A phenylalanine in a loop near the C-terminus of the phosphohistidine phosphatase SixA, from Gammaproteobacteria, was the landmark of this binding site. Its ring lay in a greasy stretch of surface, with several acidic side chains nearby. The binder was a 93-residue miniprotein.

Target sequence: MLIYLLRHGVAEEKAASDSARELTHEGAMQTRSMADKFKTHSPIIEKAIMSPYQRARQTAAELRIDFPELDFDVDKDIEPSGDVYAIMDKIESLDAKHVLLVSHNPFLSNLLAVMVDGTMETNRHIGNSTLVCVSIDFVAPGFGNILYTIEP

Starting binder: GAEEAIARLEALKAEALAEAGDDREAISEIYNNGRSALKQVRRLQVEGLAEEFWELFVERQDALVAGKSEVVKRNWRELRPELRRFFDEVLAQ

Structure prediction before any mutation:
Amino acid sequence: MLIYLLRHGVAEEKAASDSARELTHEGAMQTRSMADKFKTHSPIIEKAIMSPYQRARQTAAELRIDFPELDFDVDKDIEPSGDVYAIMDKIESLDAKHVLLVSHNPFLSNLLAVMVDGTMETNRHIGNSTLVCVSIDFVAPGFGNILYTIEP
Amino acid sequence: GAEEAIARLEALKAEALAEAGDDREAISEIYNNGRSALKQVRRLQVEGLAEEFWELFVERQDALVAGKSEVVKRNWRELRPELRRFFDEVLAQ
Repeated sequence: MLIYLLRHGVAEEKAASDSARELTHEGAMQTRSMADKFKTHSPIIEKAIMSPYQRARQTAAELRIDFPELDFDVDKDIEPSGDVYAIMDKIESLDAKHVLLVSHNPFLSNLLAVMVDGTMETNRHIGNSTLVCVSIDFVAPGFGNILYTIEP
Repeated sequence: GAEEAIARLEALKAEALAEAGDDREAISEIYNNGRSALKQVRRLQVEGLAEEFWELFVERQDALVAGKSEVVKRNWRELRPELRRFFDEVLAQ
């Protein structure tokens, strides 16, 4: 099973609310640069999920320029304070074998740490507009392996 | 299927956390890892992988707690046989 973790691009600091913060022009261009590199891996994505936050939606939109067939479901459980174990349970229950998440830190950093190390105590940093591909045969703590990381 | 076993696991977790003190987060983590494992048992049984998964899971949890306090190690030692019993109950369904 392959799980793709994508952190949203750089966003404006000021907005009406945190969830309304939009990508900067640089954040959008960095996401496009990462997406071009990702396309060379010829990835198969069966299920795509994004946070409802504006910056995640805009990051997903930039990705769809290279992957126009992607259809993102919105899931509040992958917001910045999302529950890592709840998402692992959801992914384990999917029929899909290749799943993409567009989300935020600390949620993505915590999810990566639990999948690879079995604990959130390890520091697994994910940068803006950065994609991490994880191979995981049992969707359980400590069974993941990072196959590659794509930076902008 | 695993809902009854998970409910009993959550009750054990609540008891353990009541006495956890400074180890609350580490103890919560071993119970959350156990819950994650328990939710997969039926799928893994259909694939013929349940016993292999159990052995690998125990190995990983043993390694995880080896660097933790004696309180955390004791909590895992006490949980492991209960978690195995819950595995067996789900497999028998």

That phenylalanine, F143, and the target's F138 mainly faced binder helix 3, while helix 2 ran past the target's Y85, D89 and E92. Each mutant was made from the working design, the best so far, and compared with it. All structures and outcomes here came from prediction, and none was measured.

## Mutant 1: R35H/F53L/L56M

The binder's R35 formed a salt bridge with the target's D89, F53 nestled against F138, A140 and F143, and L56 touched F143. With all three replaced, the mutant scored far below the working design. The binder could not be placed reliably. A lost charge and a reshaped hydrophobic patch were both plausible causes.

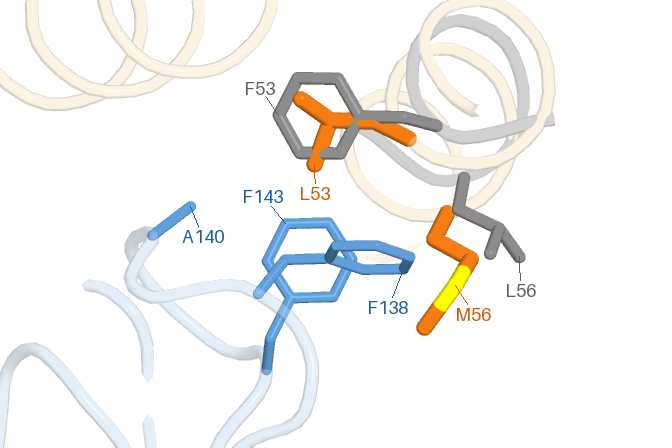
F53L and L56M beside the target's F138, A140 and F143, with old side chains gray, new ones orange and target residues blue. Each close-up shows one of several predicted models, with close polar atoms joined by dashes; some don't hold up in repeat predictions, and the text doesn't count them.

## Mutant 2: R43H

R43, on helix 2, made a salt bridge to the target's E92 and a hydrogen bond to its backbone. Histidine was predicted to be neutral. It rested against E92 and hydrogen-bonded to it, although the binder's Q40 lost touch with that residue. A polar contact apparently could stand in for the salt bridge. With no gain, R43 stayed.

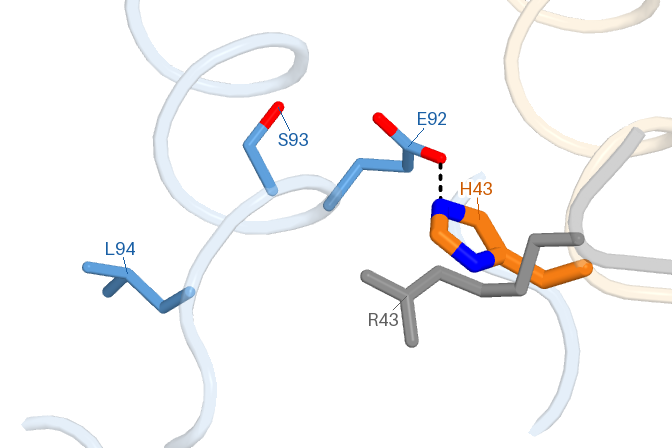
R43H with the target's E92, S93 and L94.

## Mutant 3: R43G/F53M/L64I

This mutant changed R43, the partner of E92, along with F53 in the hydrophobic patch and L64, which leaned on the target's T119. The combination was predicted to be severely damaging, and no dependable complex emerged. Glycine offers no side chain and can loosen a helix, while methionine lacks a flat ring, so either could have contributed.

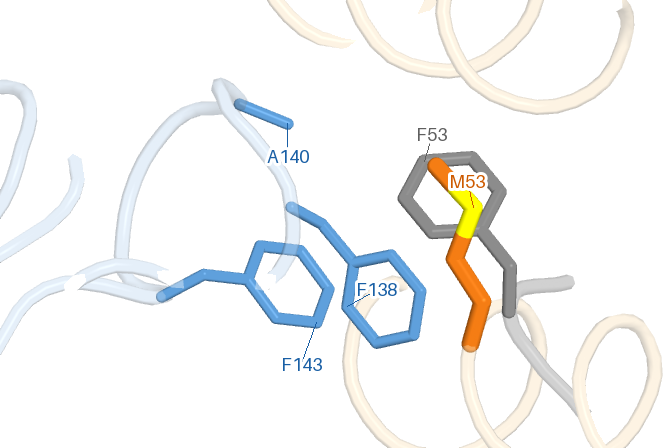
F53M with the target's F138, A140 and F143.

## Mutant 4: E29L/R43K/F53Y

E29, on helix 2, hydrogen-bonded to the target's T119 and the backbone of M120. It was replaced together with R43, opposite E92, and F53, opposite the target's phenylalanines. The modelled interface deteriorated sharply, leaving the binder's position uncertain. Leucine cannot make E29's hydrogen bonds, and tyrosine brings a hydroxyl into a greasy spot, but the effects could not be separated.

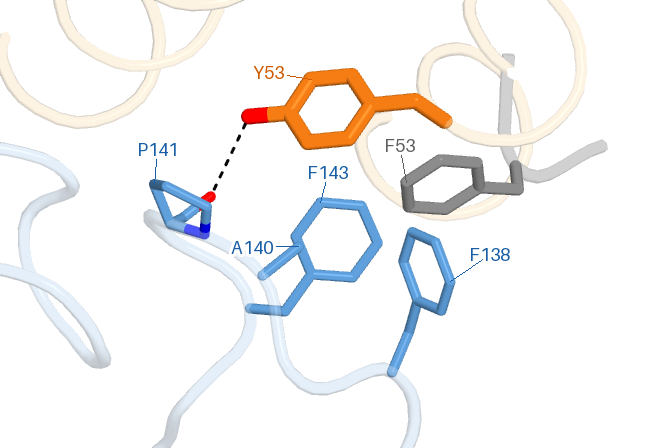
F53Y with the target's F138, A140, P141 and F143.

## Mutant 5: E29V/F53L/K68E

Besides E29 at T119 and M120 and F53 at the hydrophobic patch, this mutant altered K68, a loop residue paired with the target's E121. Predicted affinity was much lower, with no trustworthy arrangement of the chains. Charge repulsion from E121 may have added to the loss of hydrogen bonds and an aromatic ring.

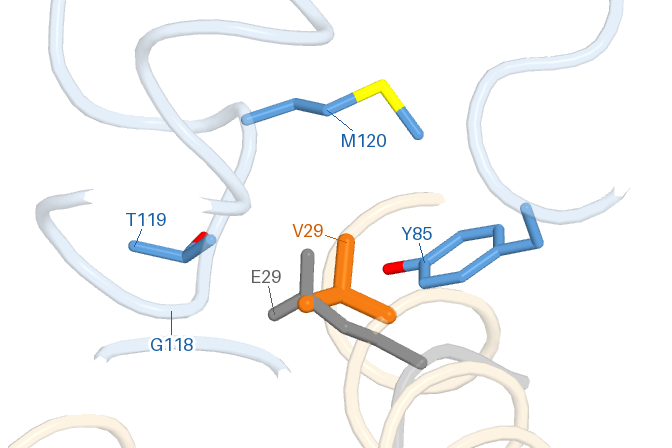
E29V with the target's Y85, G118, T119 and M120.

## Mutant 6: N33I/F53V/K68N

N33, on helix 2, hydrogen-bonded to the target's Y85 and the backbone of G118, and touched P141. F53 sat against F138, A140 and F143, and K68 paired with E121. Replacing them was predicted to be strongly deleterious. No credible complex remained to inspect, and each substitution had removed something: an amide, a ring or a charge.

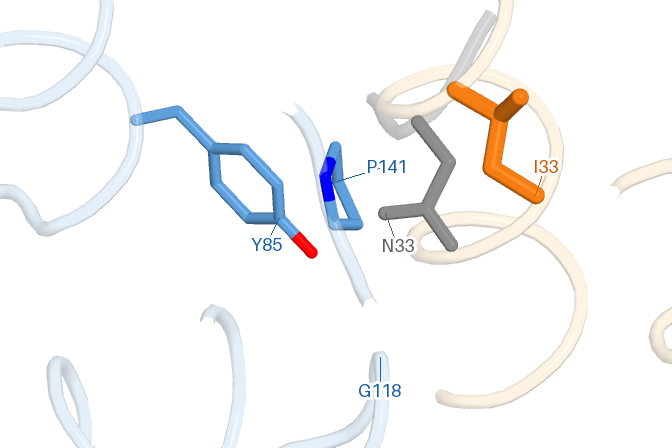
N33I laid onto the earlier design's pose, with the target's Y85, G118 and P141.

## Mutant 7: R60F

R60, on helix 3, lay along the target's F143 and hydrogen-bonded to the backbone of G142. This single mutant scored far below the working design and had no convincing placement. A ring might seem a natural partner for F143, but phenylalanine cannot donate a hydrogen bond from its side chain. The position probably needed a flexible chain with a polar tip.

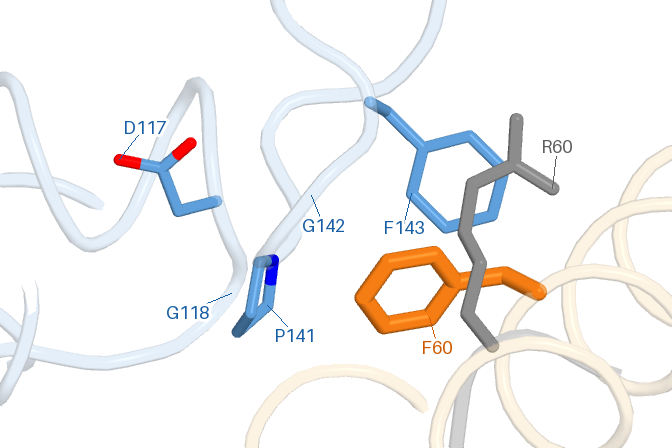
R60F with the target's D117, G118, P141, G142 and F143.

## Mutant 8: L44Y/F53D/R60L

All three original residues met the target's phenylalanines: L44 touched F138, R60 touched F143 while bonding to G142, and F53 reached both rings. The modelled interface deteriorated badly, and the docking became unreliable. Burying aspartate among nonpolar groups is usually costly, though the bulkier residue at 44 and the lost donor at 60 may also have mattered.

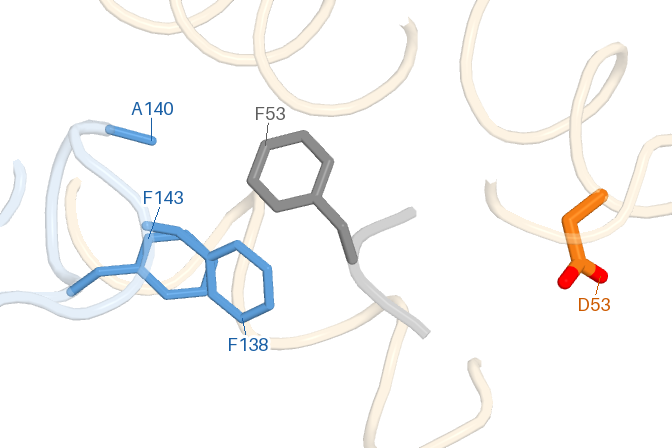
F53D laid onto the earlier design's pose, with the target's F138, A140 and F143.

## Mutant 9: F53V

Here F53, which spanned the target's F138, A140 and F143, was changed alone. Valine was predicted to be highly damaging, and the binder found no settled position. Being hydrophobic was evidently not enough, perhaps because valine is too short to cover the patch. This loss could account for mutant 6 by itself, and it cast suspicion on the other F53 substitutions.

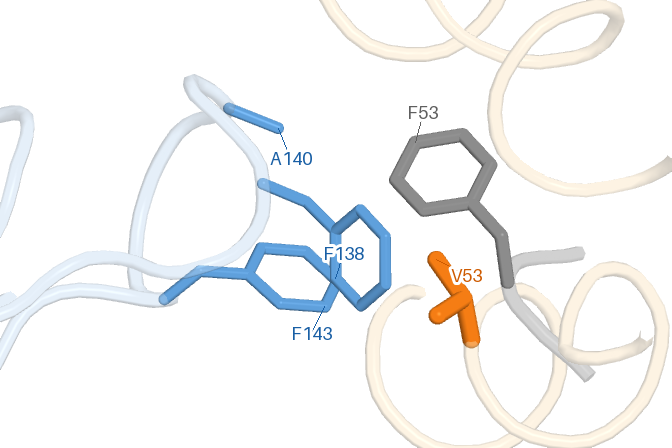
F53V with the target's F138, A140 and F143.

## Mutant 10: E29R/F57M/R60K

E29 bonded to the target's T119 and M120, F57 rested on F143, and R60 contacted both G142 and F143. Predicted affinity was far lower after these substitutions, with no reliable structure for the pair. The charge reversal at 29 and the missing ring at 57 were the larger chemical changes, but none of the three was isolated.

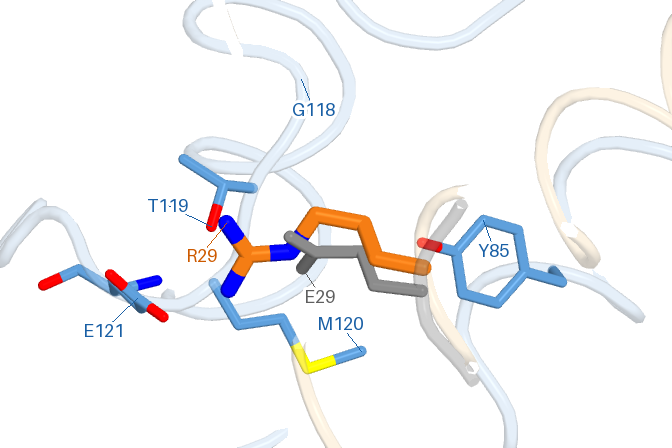
E29R laid onto the earlier design's pose, with the target's Y85, G118, T119, M120 and E121.

## Mutant 11: I27L/N33S/K68R

The binder's I27 had no consistent contact with the target, N33 met Y85, G118 and P141, and K68 paired with E121. The set was predicted to be tolerated. L27 stayed out of the interface, and S33 kept only the P141 contact. R68 preserved the salt bridge and added a hydrogen bond to T119. Elsewhere, the binder's L64 shifted from T119 to G118, and S36 left P141. Gains and losses may have cancelled, and the working design was unchanged.

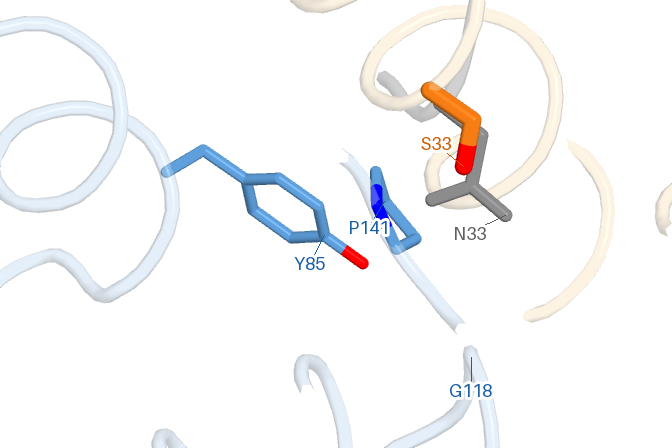
N33S with the target's Y85, G118 and P141.

## Mutant 12: E29K

E29 hydrogen-bonded to the target's T119 and M120, but also sat close to the like charge of E121. Lysine alone was predicted to be severely deleterious, leaving no well-defined complex. Whatever the charge reversal offered, lysine cannot accept hydrogen bonds as a carboxylate does. That loss would also fit the mutants carrying leucine, valine or arginine here.

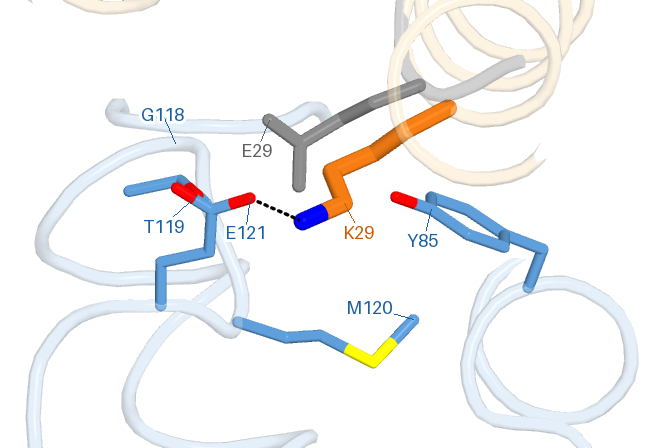
E29K with the target's Y85, G118, T119, M120 and E121.

## Mutant 13: N32D

N32, on helix 2, lay against the target's Y85. Aspartate was predicted to be advantageous, and this mutant became the working design. D32 touched Y85 just as the asparagine had, so the contacts did not explain the gain.

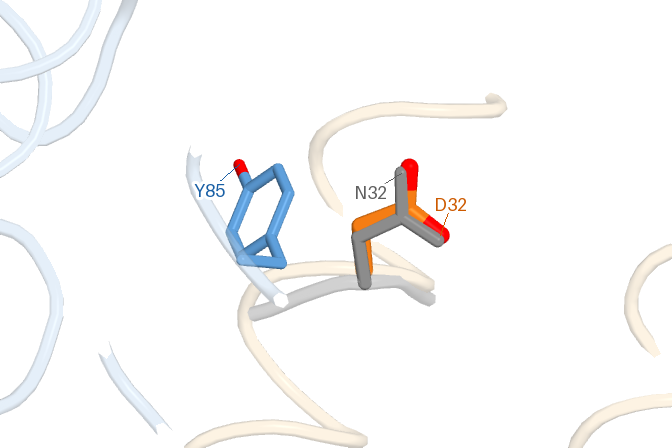
N32D with the target's Y85.

## Mutant 14: R60K

In the new working design, R60 lay against the target's G142 and F143 and hydrogen-bonded to the G142 backbone. The lysine mutant scored about level with it and was not carried forward. K60 reproduced all those contacts. Unlike phenylalanine or leucine, lysine shares arginine's long stem and charged donor tip, which probably explained the tolerance. It also made R60K an unlikely culprit in mutant 10.

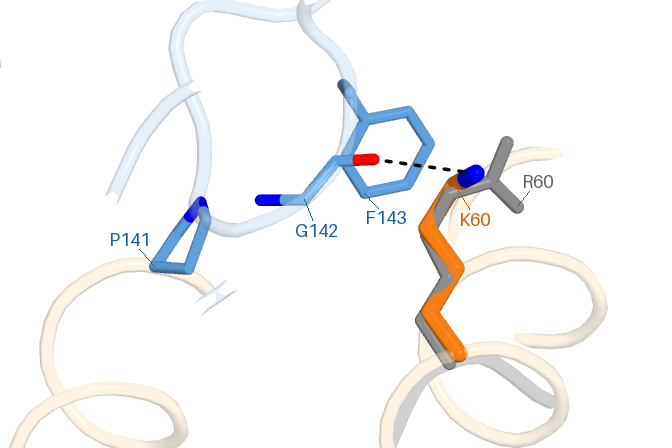
R60K with the target's P141, G142 and F143.

## Mutant 15: K39A/Q40A/R43Q

On helix 2, K39 and R43 formed salt bridges with the target's D89 and E92, respectively. Q40 touched E92 and hydrogen-bonded to the backbone of V139. The mutant scored far below the working design and could not be docked with confidence. Removing two positive charges while trimming side chains probably left too little to engage this acidic face.

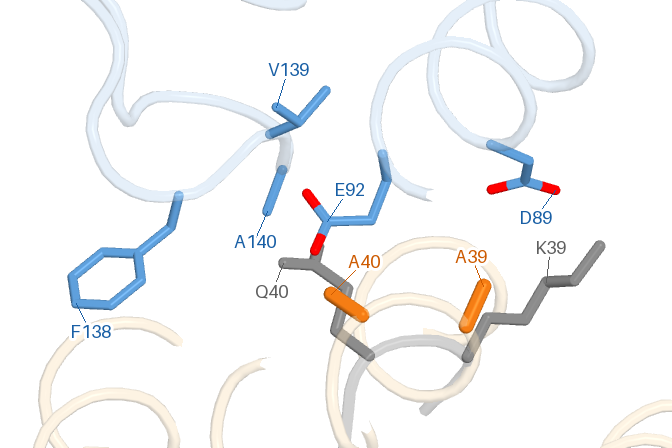
Q40A and K39A with the target's D89, E92, F138, V139 and A140.

## Mutant 16: L49K/L64V/K68F

On helix 3, L49 touched the target's F138 and L64 touched T119, while K68 in the loop paired with E121. The modelled interface improved, and all three substitutions entered the working design. K49 still met F138, presumably through its hydrocarbon stem. V64 reached both G118 and T119, and F68 lay across T119 and E121 without a salt bridge. The binder's E29 no longer sat close to E121, although E25 now did. Closer packing around T119 may have helped, but no substitution could be credited individually.

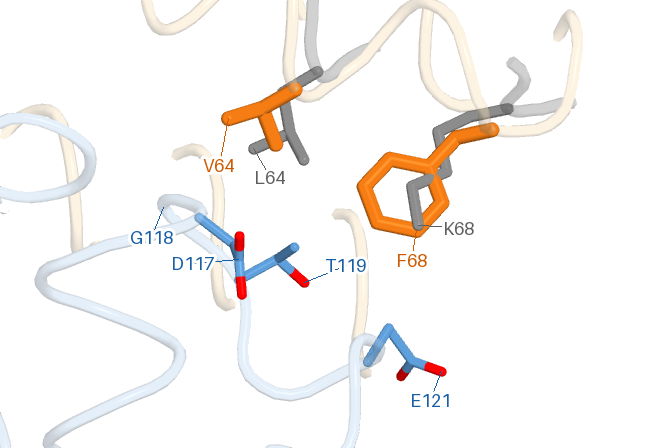
L64V and K68F with the target's D117, G118, T119 and E121.

## Mutant 17: Q40L/R43K/F68K

Q40 touched the target's E92 and bonded to the V139 backbone, R43 held E92 through a salt bridge and a backbone hydrogen bond, and F68 rested on T119 and E121. Predicted affinity was higher, and the set was kept. L40 stayed against E92 but gave up the V139 bond, and K43 retained only the salt bridge. The restored K68 paired with E121 and hydrogen-bonded to T119, while the binder's E25 was no longer near E121. Better charge matching there could have outweighed the lost hydrogen bonds, though these substitutions were only assessed together.

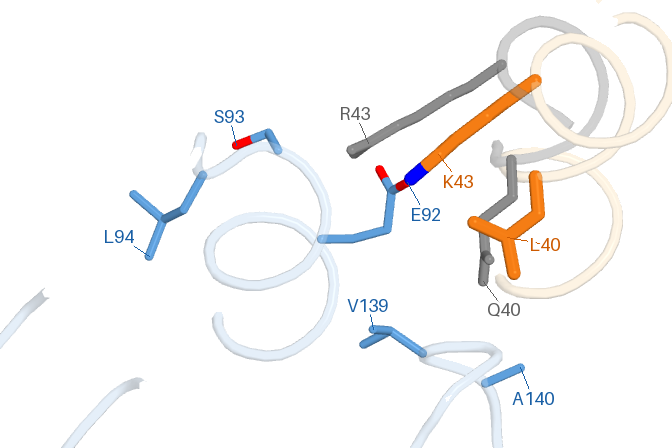
Q40L and R43K with the target's E92, S93, L94, V139 and A140.

## What the target wants

Mutant 17 was the best design overall, carrying N32D/Q40L/R43K/L49K/L64V relative to the start. It scored far above the starting binder, and its interface was predicted with confidence.

Final binder: GAEEAIARLEALKAEALAEAGDDREAISEIYDNGRSALKLVRKLQVEGKAEEFWELFVERQDAVVAGKSEVVKRNWRELRPELRRFFDEVLAQ

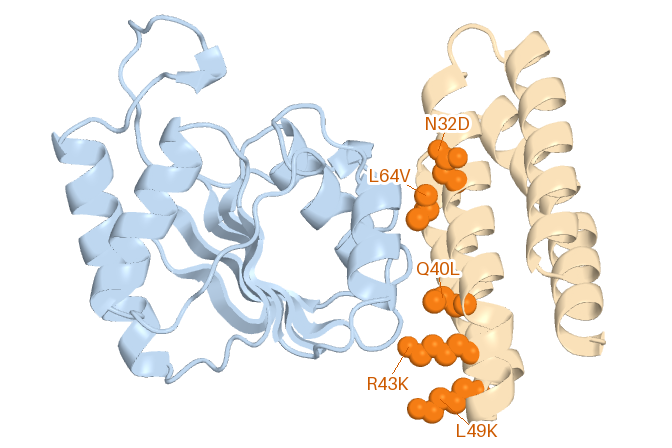
The final complex, with the target pale blue, the binder pale orange and side chains that differ from the start as orange spheres.

The predictions favored a hydrophobic centre over the target's F138, A140 and F143, built around the binder's F53 and flanked by L44, L56 and F57. Every mutant lacking F53 fared much worse, although only valine was tested alone. They also favored glutamate at binder position 29, bonding to the target's T119 and M120, and arginine or lysine at 60, lying along F143 and reaching the G142 backbone.

Around that centre, the favored design met the target's acids with positive side chains: R35 and K39 at D89, K43 at E92 and K68 at E121. Positions 43 and 68 allowed some variety. Aspartate was preferred to asparagine at 32, beside the target's Y85, while L40, K49 and V64 were supported only in combination.

The changes to avoid, by these predictions, were shrinking F53, reversing the charge of E29, putting phenylalanine at 60, and stripping the side chains at 39, 40 and 43 of their reach and charge all at once.